# Side-chain replacements in a minibinder against a Bacillaceae phosphatase-domain protein

The starting design is a 64-residue minibinder that lays two helices against its target, a phosphotyrosine protein phosphatase I domain-containing protein from Bacillaceae. All structures and outcomes here come from model predictions, and none from experiment.

Target sequence: MDKKNILVVCTGNTCRSPLAEAYLKKYGSEHVNVKSAGVSAAYGHAISNGSKKVLEKEGIELNHASQPLSEELIQWADEVLTMSSTHKQIVEERYPHQNVSTLQEAAGKEGHDIQDPFGGTDEEYEQTAKMIKKAVKDFLRQS

Starting design: QHYSLRYRIMVRFLEILAYLRFRLDQMENKILSGEDDSEEAKRRFERLLRFYKRVKRIYYRLFQ

Structure prediction before any mutation:
Amino acid sequence: MDKKNILVVCTGNTCRSPLAEAYLKKYGSEHVNVKSAGVSAAYGHAISNGSKKVLEKEGIELNHASQPLSEELIQWADEVLTMSSTHKQIVEERYPHQNVSTLQEAAGKEGHDIQDPFGGTDEEYEQTAKMIKKAVKDFLRQS
Amino acid sequence: QHYSLRYRIMVRFLEILAYLRFRLDQMENKILSGEDDSEEAKRRFERLLRFYKRVKRIYYRLFQ
């Protein structure tokens, strides 16, 4: 059975999309292959300290190095899931034939975008991670 | 390539925010490791963090 290729996208690929990648891998391991990227990312940056702390508390290990969004990644992806509507707009403008959704839309939610927690408290990172985890679980249930 | 002015400004903001986050992460790592944990280093970090938060607020006001 072929796994679905999921590309998750945020800005810098260090705060939100690594969390989404980690949860997709943990909860969807038999059904998805996952990569993450950023619309304004460099190569090789580590996951942010706040997001790393969340994953450590949950016992989730992720070997992460940031990467920019690219044609190669877009072609690899069966679905592109963005952390926000602004990221979705950028992907749509750069790759106009790509089918892209926000993670919240793909999870069947009409709620707000998943906000960037950087510079915030541990509680803000935890709240962001909780939103991402719920959206990932709901997305996988519908797939 | 004919992206609108609004789109170009939006992307520029995201580039600036991504760069500031990277710089802030580097500074924080040096403070936490003890490589540069002086009070001056902590004050520089806090000033840059306040600037980052201001830029982020402007971005959200313009594009949300």

Binder helix 1 stretches from a helical patch at target Ile90 and Arg94, past loop residues Ser40 and His45, to Asn49. Helix 2 follows the target loop carrying Asp116, Phe118 and Gly119, and both helices touch Phe118. Each design is made from the current lead and compared with it, beginning with the starting design.

## F22Y

What does F22Y, which adds a hydroxyl to a ring in helix 1, do?

Result: Predicted binding is essentially unchanged. Either ring rests against target His45, and the hydroxyl finds no new partner. The starting design remains the lead.

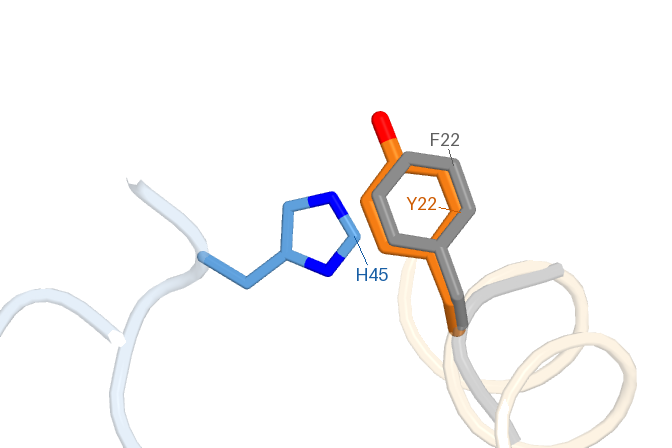
F22Y beside target His45, with the old side chain gray, the new one orange and target residues blue. These views use one predicted model apiece and draw its polar contacts as dashes; the text follows the consensus of the predictions, so the two can differ.

## K56Y and Q64N

How does a design fare with K56Y in helix 2 and Q64N at the C-terminus?

Result: The modelled interface deteriorates, and the pair is dropped. Binder Lys56 hydrogen-bonds to the backbone of target Asp116 and Phe118, whereas Tyr56 keeps only the Asp116 bond. Binder Tyr60 also loses its backbone bond, although contacts form elsewhere. Position 64 stays peripheral, making K56Y the likelier cause.

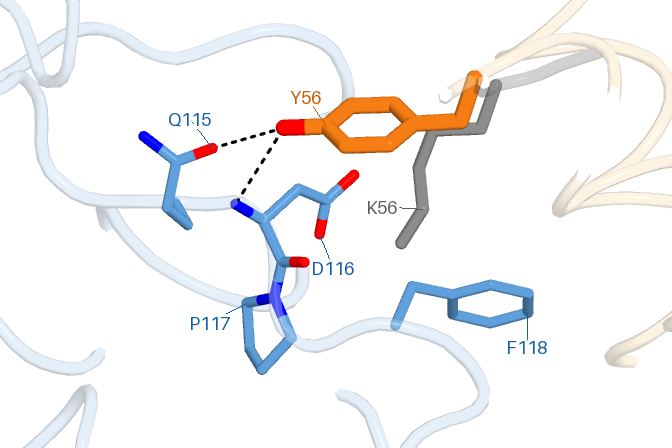
K56Y with target Gln115, Asp116, Pro117 and Phe118.

## Y3L and L32V

What follows from Y3L in the N-terminal loop and L32V in helix 1?

Result: Predicted binding is reduced, so neither is kept. Leu3 only grazes target Glu93, where Tyr3 packs, and Val32 gives up a faint contact with target Asn49. Binder Tyr7 also loses its hydrogen bond to target Arg94. A loosened N-terminal patch may be responsible.

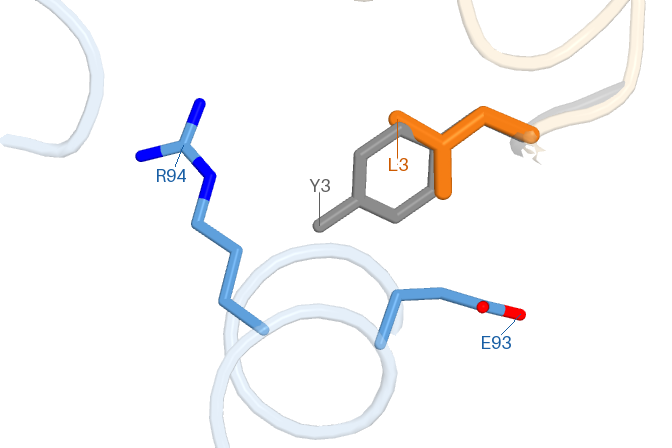
Y3L near target Glu93 and Arg94.

## L14F and L24A

L14F enlarges one helix 1 side chain while L24A shrinks another. What is the net effect?

Result: Predicted binding is about the same, and the lead stands. The binder shifts, with Phe14 meeting target Val39, Thr86, His87 and Ile90 instead of Thr11, while Ala24 still touches Phe118. Binder Tyr7 loses its hold on target Ile90 and Arg94, so gains and losses may cancel.

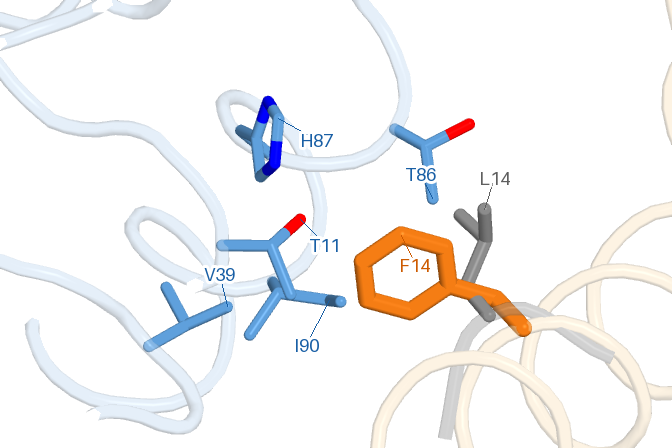
L14F among target Thr11, Val39, Thr86, His87 and Ile90, with the old binder laid onto the new pose.

## Q64A

Does trimming the binder's last residue with Q64A matter?

Result: The modelled interface holds level. Gln64 only brushes target Thr86 and Asp113, so Ala64, with no lasting contact, seems to forfeit little. The replacement is not adopted.

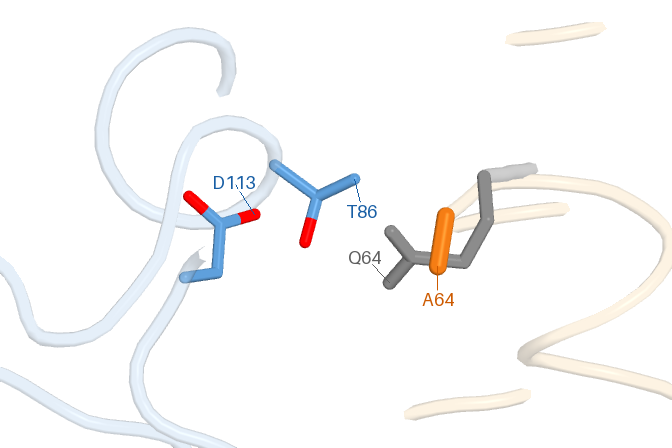
Q64A near target Thr86 and Asp113.

## Y7K

What happens when Y7K puts lysine early in helix 1?

Result: Predicted binding is sharply reduced, and Tyr7 stays. The tyrosine lies against target Ile90 and Glu93 and hydrogen-bonds to Arg94; with lysine, the binder cannot be placed reliably. Losing the ring and bringing positive charge near Arg94 are plausible causes.

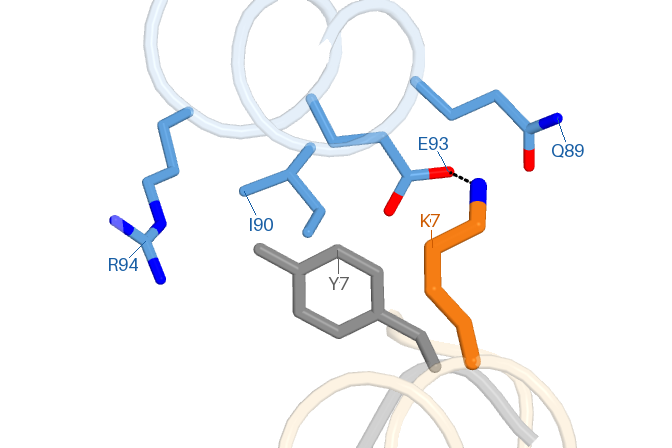
Y7K with target Gln89, Ile90, Glu93 and Arg94.

## E28I

E28I exchanges an acid for a branched hydrophobic residue late in helix 1. How does it fare?

Result: The modelled interface deteriorates greatly, and the lead keeps Glu28. Glutamate hydrogen-bonds to target Asn49, whereas isoleucine makes no persistent contact. Its side chain cannot hydrogen-bond to an amide, which probably contributes.

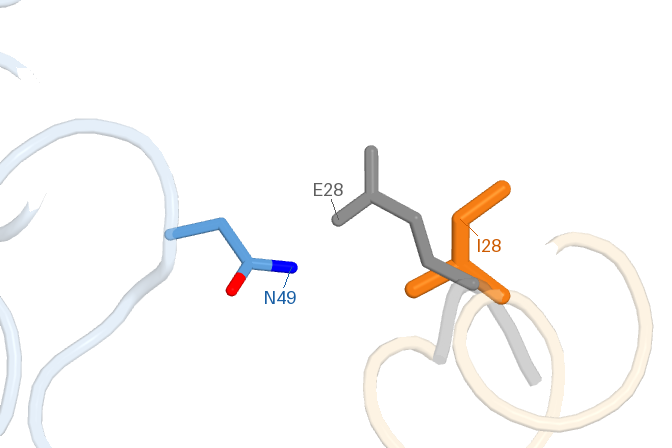
E28I beside target Asn49.

## L24R

What does the long, charged side chain of L24R do in helix 1?

Result: Predicted binding falls steeply, so the replacement is discarded. Leu24 sits against target Phe118, but the arginine design has no dependable placement. Arginine may be too long, or its charge awkward to accommodate there.

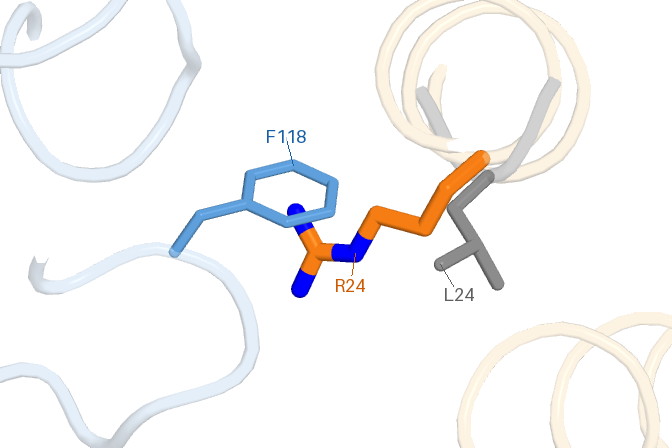
L24R beside target Phe118.

## R6Q and Y52K

How do R6Q in helix 1 and Y52K in helix 2 act together?

Result: The modelled interface deteriorates severely, and neither is retained. Binder Arg6 scarcely reaches target Gln89, while Tyr52 bonds to target Asp116 and leans on Phe118. That casts suspicion on Lys52, but the replacements are not separated and the new pose is uncertain.

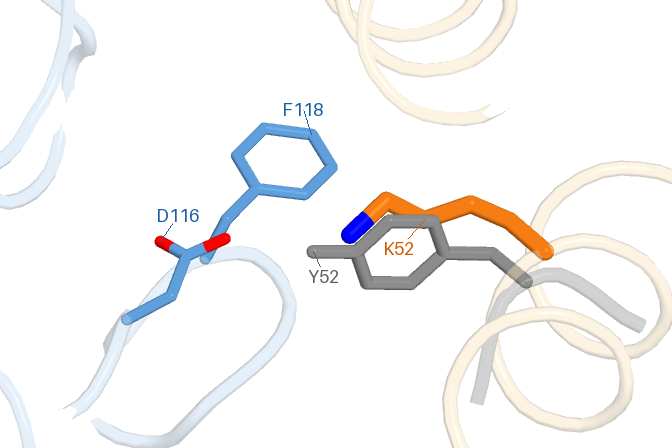
Y52K with target Asp116 and Phe118.

## D25E and Y52D

What comes of lengthening a helix 1 acid with D25E and adding one to helix 2 with Y52D?

Result: Predicted binding hardly moves, leaving the lead in place. Both new residues still touch target Phe118, and Glu25 also reaches Ser48. Asp52 lacks tyrosine's hydrogen bond to target Asp116, suggesting that this bond is dispensable.

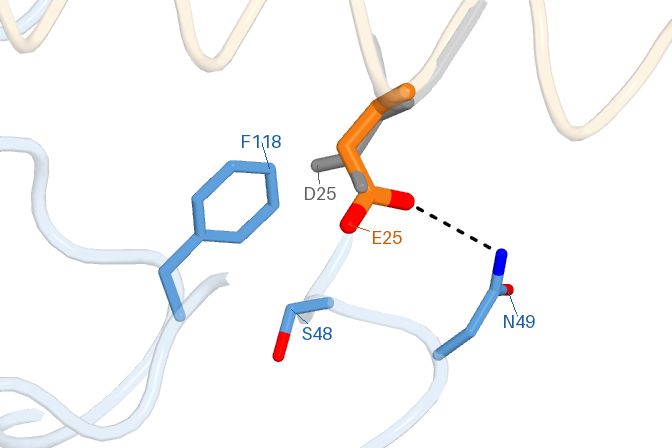
D25E with target Ser48, Asn49 and Phe118.

## L24Q and E28M

What if L24Q makes one helix 1 position polar while E28M makes another nonpolar?

Result: Predicted binding is greatly reduced, and the pair is set aside. No trustworthy pose shows what becomes of the contacts with target Phe118 and Asn49. Methionine, like isoleucine, lacks the carboxylate of binder Glu28, though Gln24 may share the blame.

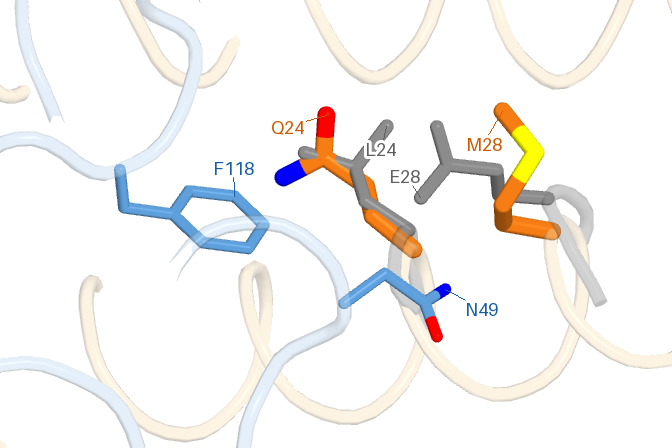
L24Q and E28M with target Asn49 and Phe118.

## D25Q

How does D25Q, a longer and neutral side chain in helix 1, compare?

Result: The modelled interface improves, and this design becomes the current lead. Where Asp25 rests on target Phe118, Gln25 hydrogen-bonds to the backbone of target Ala46. Binder Tyr60 also gains packing against target Gln115. Glutamate has similar reach but brings no gain alongside Y52D, so the amide, which can donate hydrogen bonds, may be what counts.

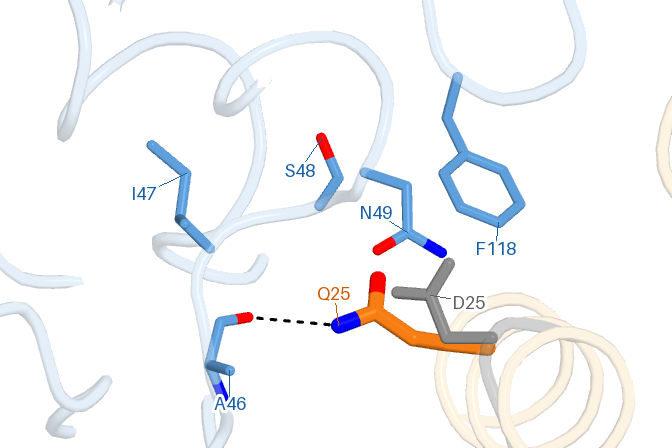
D25Q among target Ala46, Ile47, Ser48, Asn49 and Phe118.

## E15D and I58E

What is the effect of E15D in helix 1 with I58E in helix 2?

Result: Predicted binding is improved, and both join Gln25 in the lead. Glu15 merely skims target Ser40, whereas Asp15 hydrogen-bonds to it through both side chain and backbone. A bond from binder Tyr60 to target Gln115 is lost. The shorter acid probably fits Ser40 better; position 58 has no stable target contact either way, but could help indirectly.

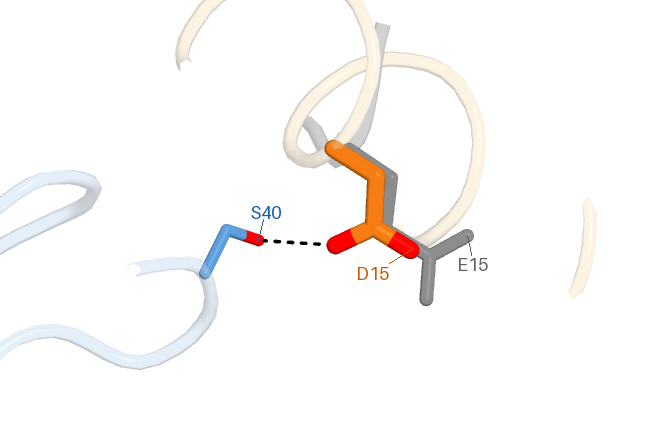
E15D beside target Ser40.

## F63Y

Does F63Y, at the end of helix 2, make a difference?

Result: The modelled interface is much as before. Both rings make only glancing contact with target Thr86, and the lead retains Phe63.

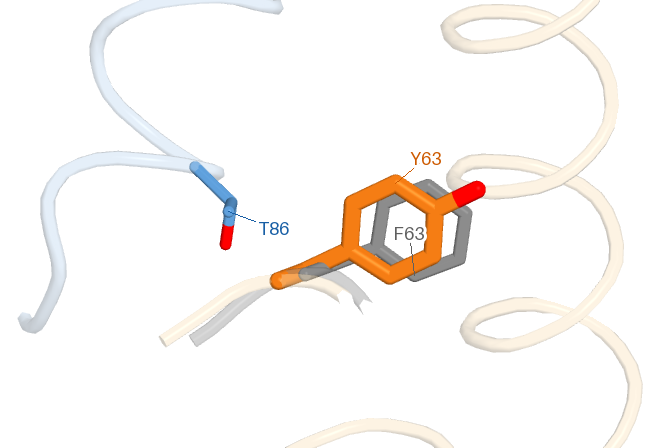
F63Y near target Thr86.

## R21Y

R21Y places an aromatic ring midway along helix 1. What follows?

Result: Predicted binding is reduced, and the lead stands. Binder Arg21 forms a salt bridge with target Asp116 but lies near the like-charged target Arg16. Tyr21 instead bonds to target Thr14 and packs against Cys15 and Phe118. Despite gains elsewhere, binder Asp15, Asn29 and Gln64 each lose a hydrogen bond. Giving up Asp116 and accommodating a rigid ring may outweigh the relief from repulsion.

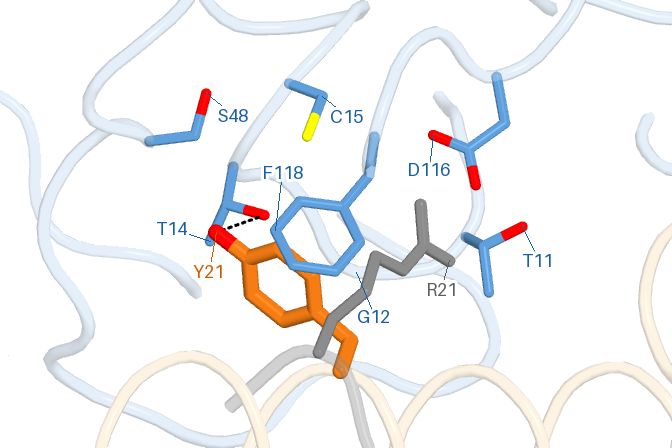
R21Y among target Thr14, Cys15, Asp116 and Phe118.

## L24N and Y52S

How do two small polar replacements, L24N in helix 1 and Y52S in helix 2, fare?

Result: Predicted binding is roughly unchanged, and neither is carried forward. Both still touch target Phe118. Binder positions 52 and 53 lose hydrogen bonds, while Gln25 gains one to the backbone of target Asn49. Compact polar neighbours thus appear tolerable beside Phe118.

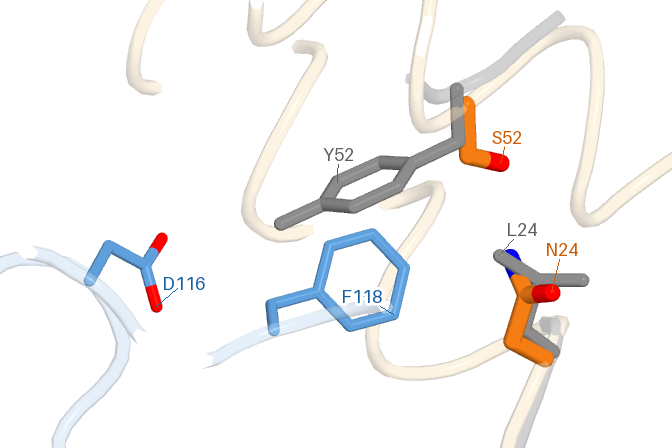
Y52S and L24N with target Asp116 and Phe118.

## V11E and K53R

What happens with V11E in helix 1 and K53R in helix 2?

Result: The modelled interface deteriorates, so both are left behind. Glu11 keeps valine's contact with target Ile90 and adds a salt bridge to Arg94, while Arg53 preserves the bond to target Gly119. However, binder Tyr7 loses its bond to Arg94, and Asp15 its backbone bond to target Ser40. The new acid may compete with Tyr7, though K53R could also contribute.

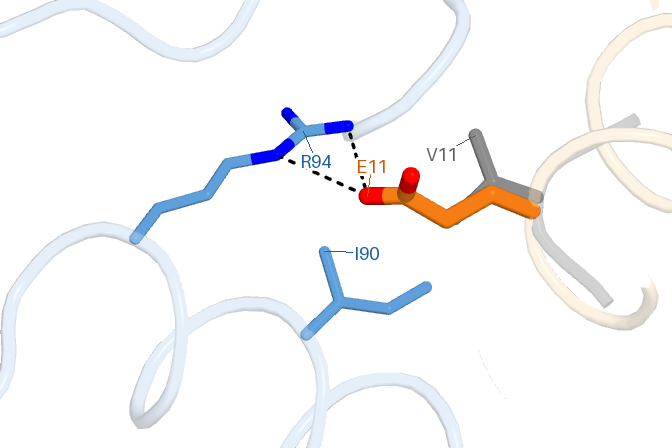
V11E with target Ile90 and Arg94.

## R21Q and F22Y

What do the neighbouring helix 1 replacements R21Q and F22Y do together?

Result: Predicted binding is improved, and both enter the lead. Gln21 hydrogen-bonds to target Asp116 and stays against Phe118 without putting positive charge near Arg16. Binder Tyr22 remains on target His45, and Tyr52 loses its Asp116 bond. Since F22Y alone is neutral in the starting design, Gln21 probably supplies the gain: unlike Tyr21, it sheds the charge while still holding Asp116.

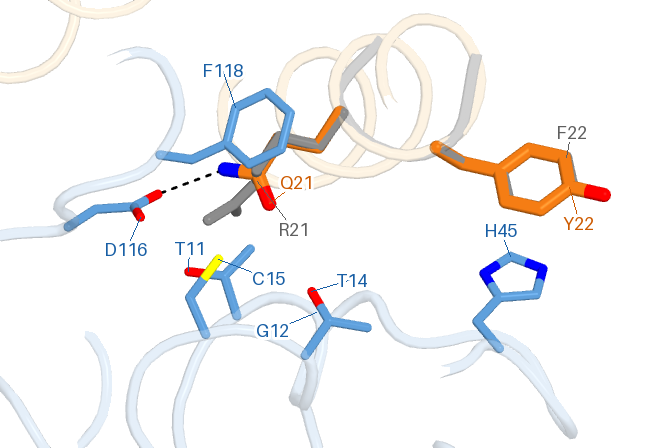
R21Q and F22Y among target Thr14, Cys15, His45, Asp116 and Phe118.

## L24H and N29S

How does the lead respond to L24H and N29S, both in helix 1?

Result: The modelled interface deteriorates, and the pair is not kept. His24 still meets target Phe118, but Ser29 loses asparagine's bond to target Asn49. Binder Gln25 and Glu28 lose their Asn49 bonds too, and Gln21 switches from target Asp116 to Thr14. Serine may be too short, or histidine may disturb its neighbours.

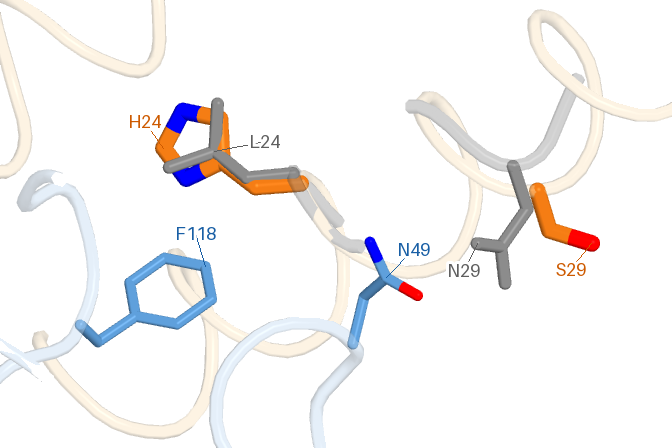
L24H and N29S with target Asn49 and Phe118.

## The final design

The best design carries E15D, R21Q, F22Y, D25Q and I58E. Its predicted binding is greatly improved over the start, and its interface is modelled with confidence.

Final sequence: QHYSLRYRIMVRFLDILAYLQYRLQQMENKILSGEDDSEEAKRRFERLLRFYKRVKREYYRLFQ

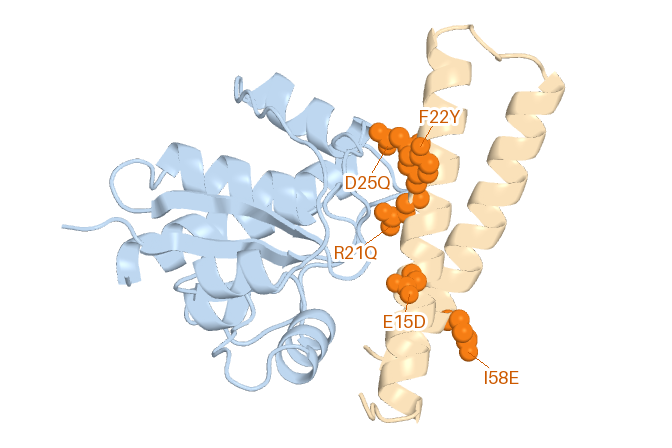
The final complex, with the target pale blue, the binder pale orange and side chains that differ from the start as orange spheres.

## What this target wants from a binder

The predictions favor hydrophobic packing early in helix 1, where binder Tyr7, Met10 and Val11 cover target Ile90 and Tyr7 bonds to Arg94. Further along, they favor polar groups of suitable length: a short acid at 15 for target Ser40, a neutral amide at 21 for Asp116, and glutamine at 25, which ends up bonding to the backbone of Ile47 and Asn49. Binder Glu28 and Asn29 complete the hold on Asn49.

Binder positions 24 and 52 flank target Phe118 and accept smaller residues in the pairs tried. On helix 2, Lys53, Lys56 and Tyr60 supply hydrogen bonds to that loop's backbone.

The predictions disfavor lysine at 7, tyrosine at 21, arginine at 24 and isoleucine at 28. Paired replacements argue more tentatively against other long or bulky residues at 24, leucine at 3, glutamate at 11, serine at 29, lysine at 52 and tyrosine at 56. Overall, they favor adding hydrogen bonds while keeping those to target Arg94 and Asn49 intact.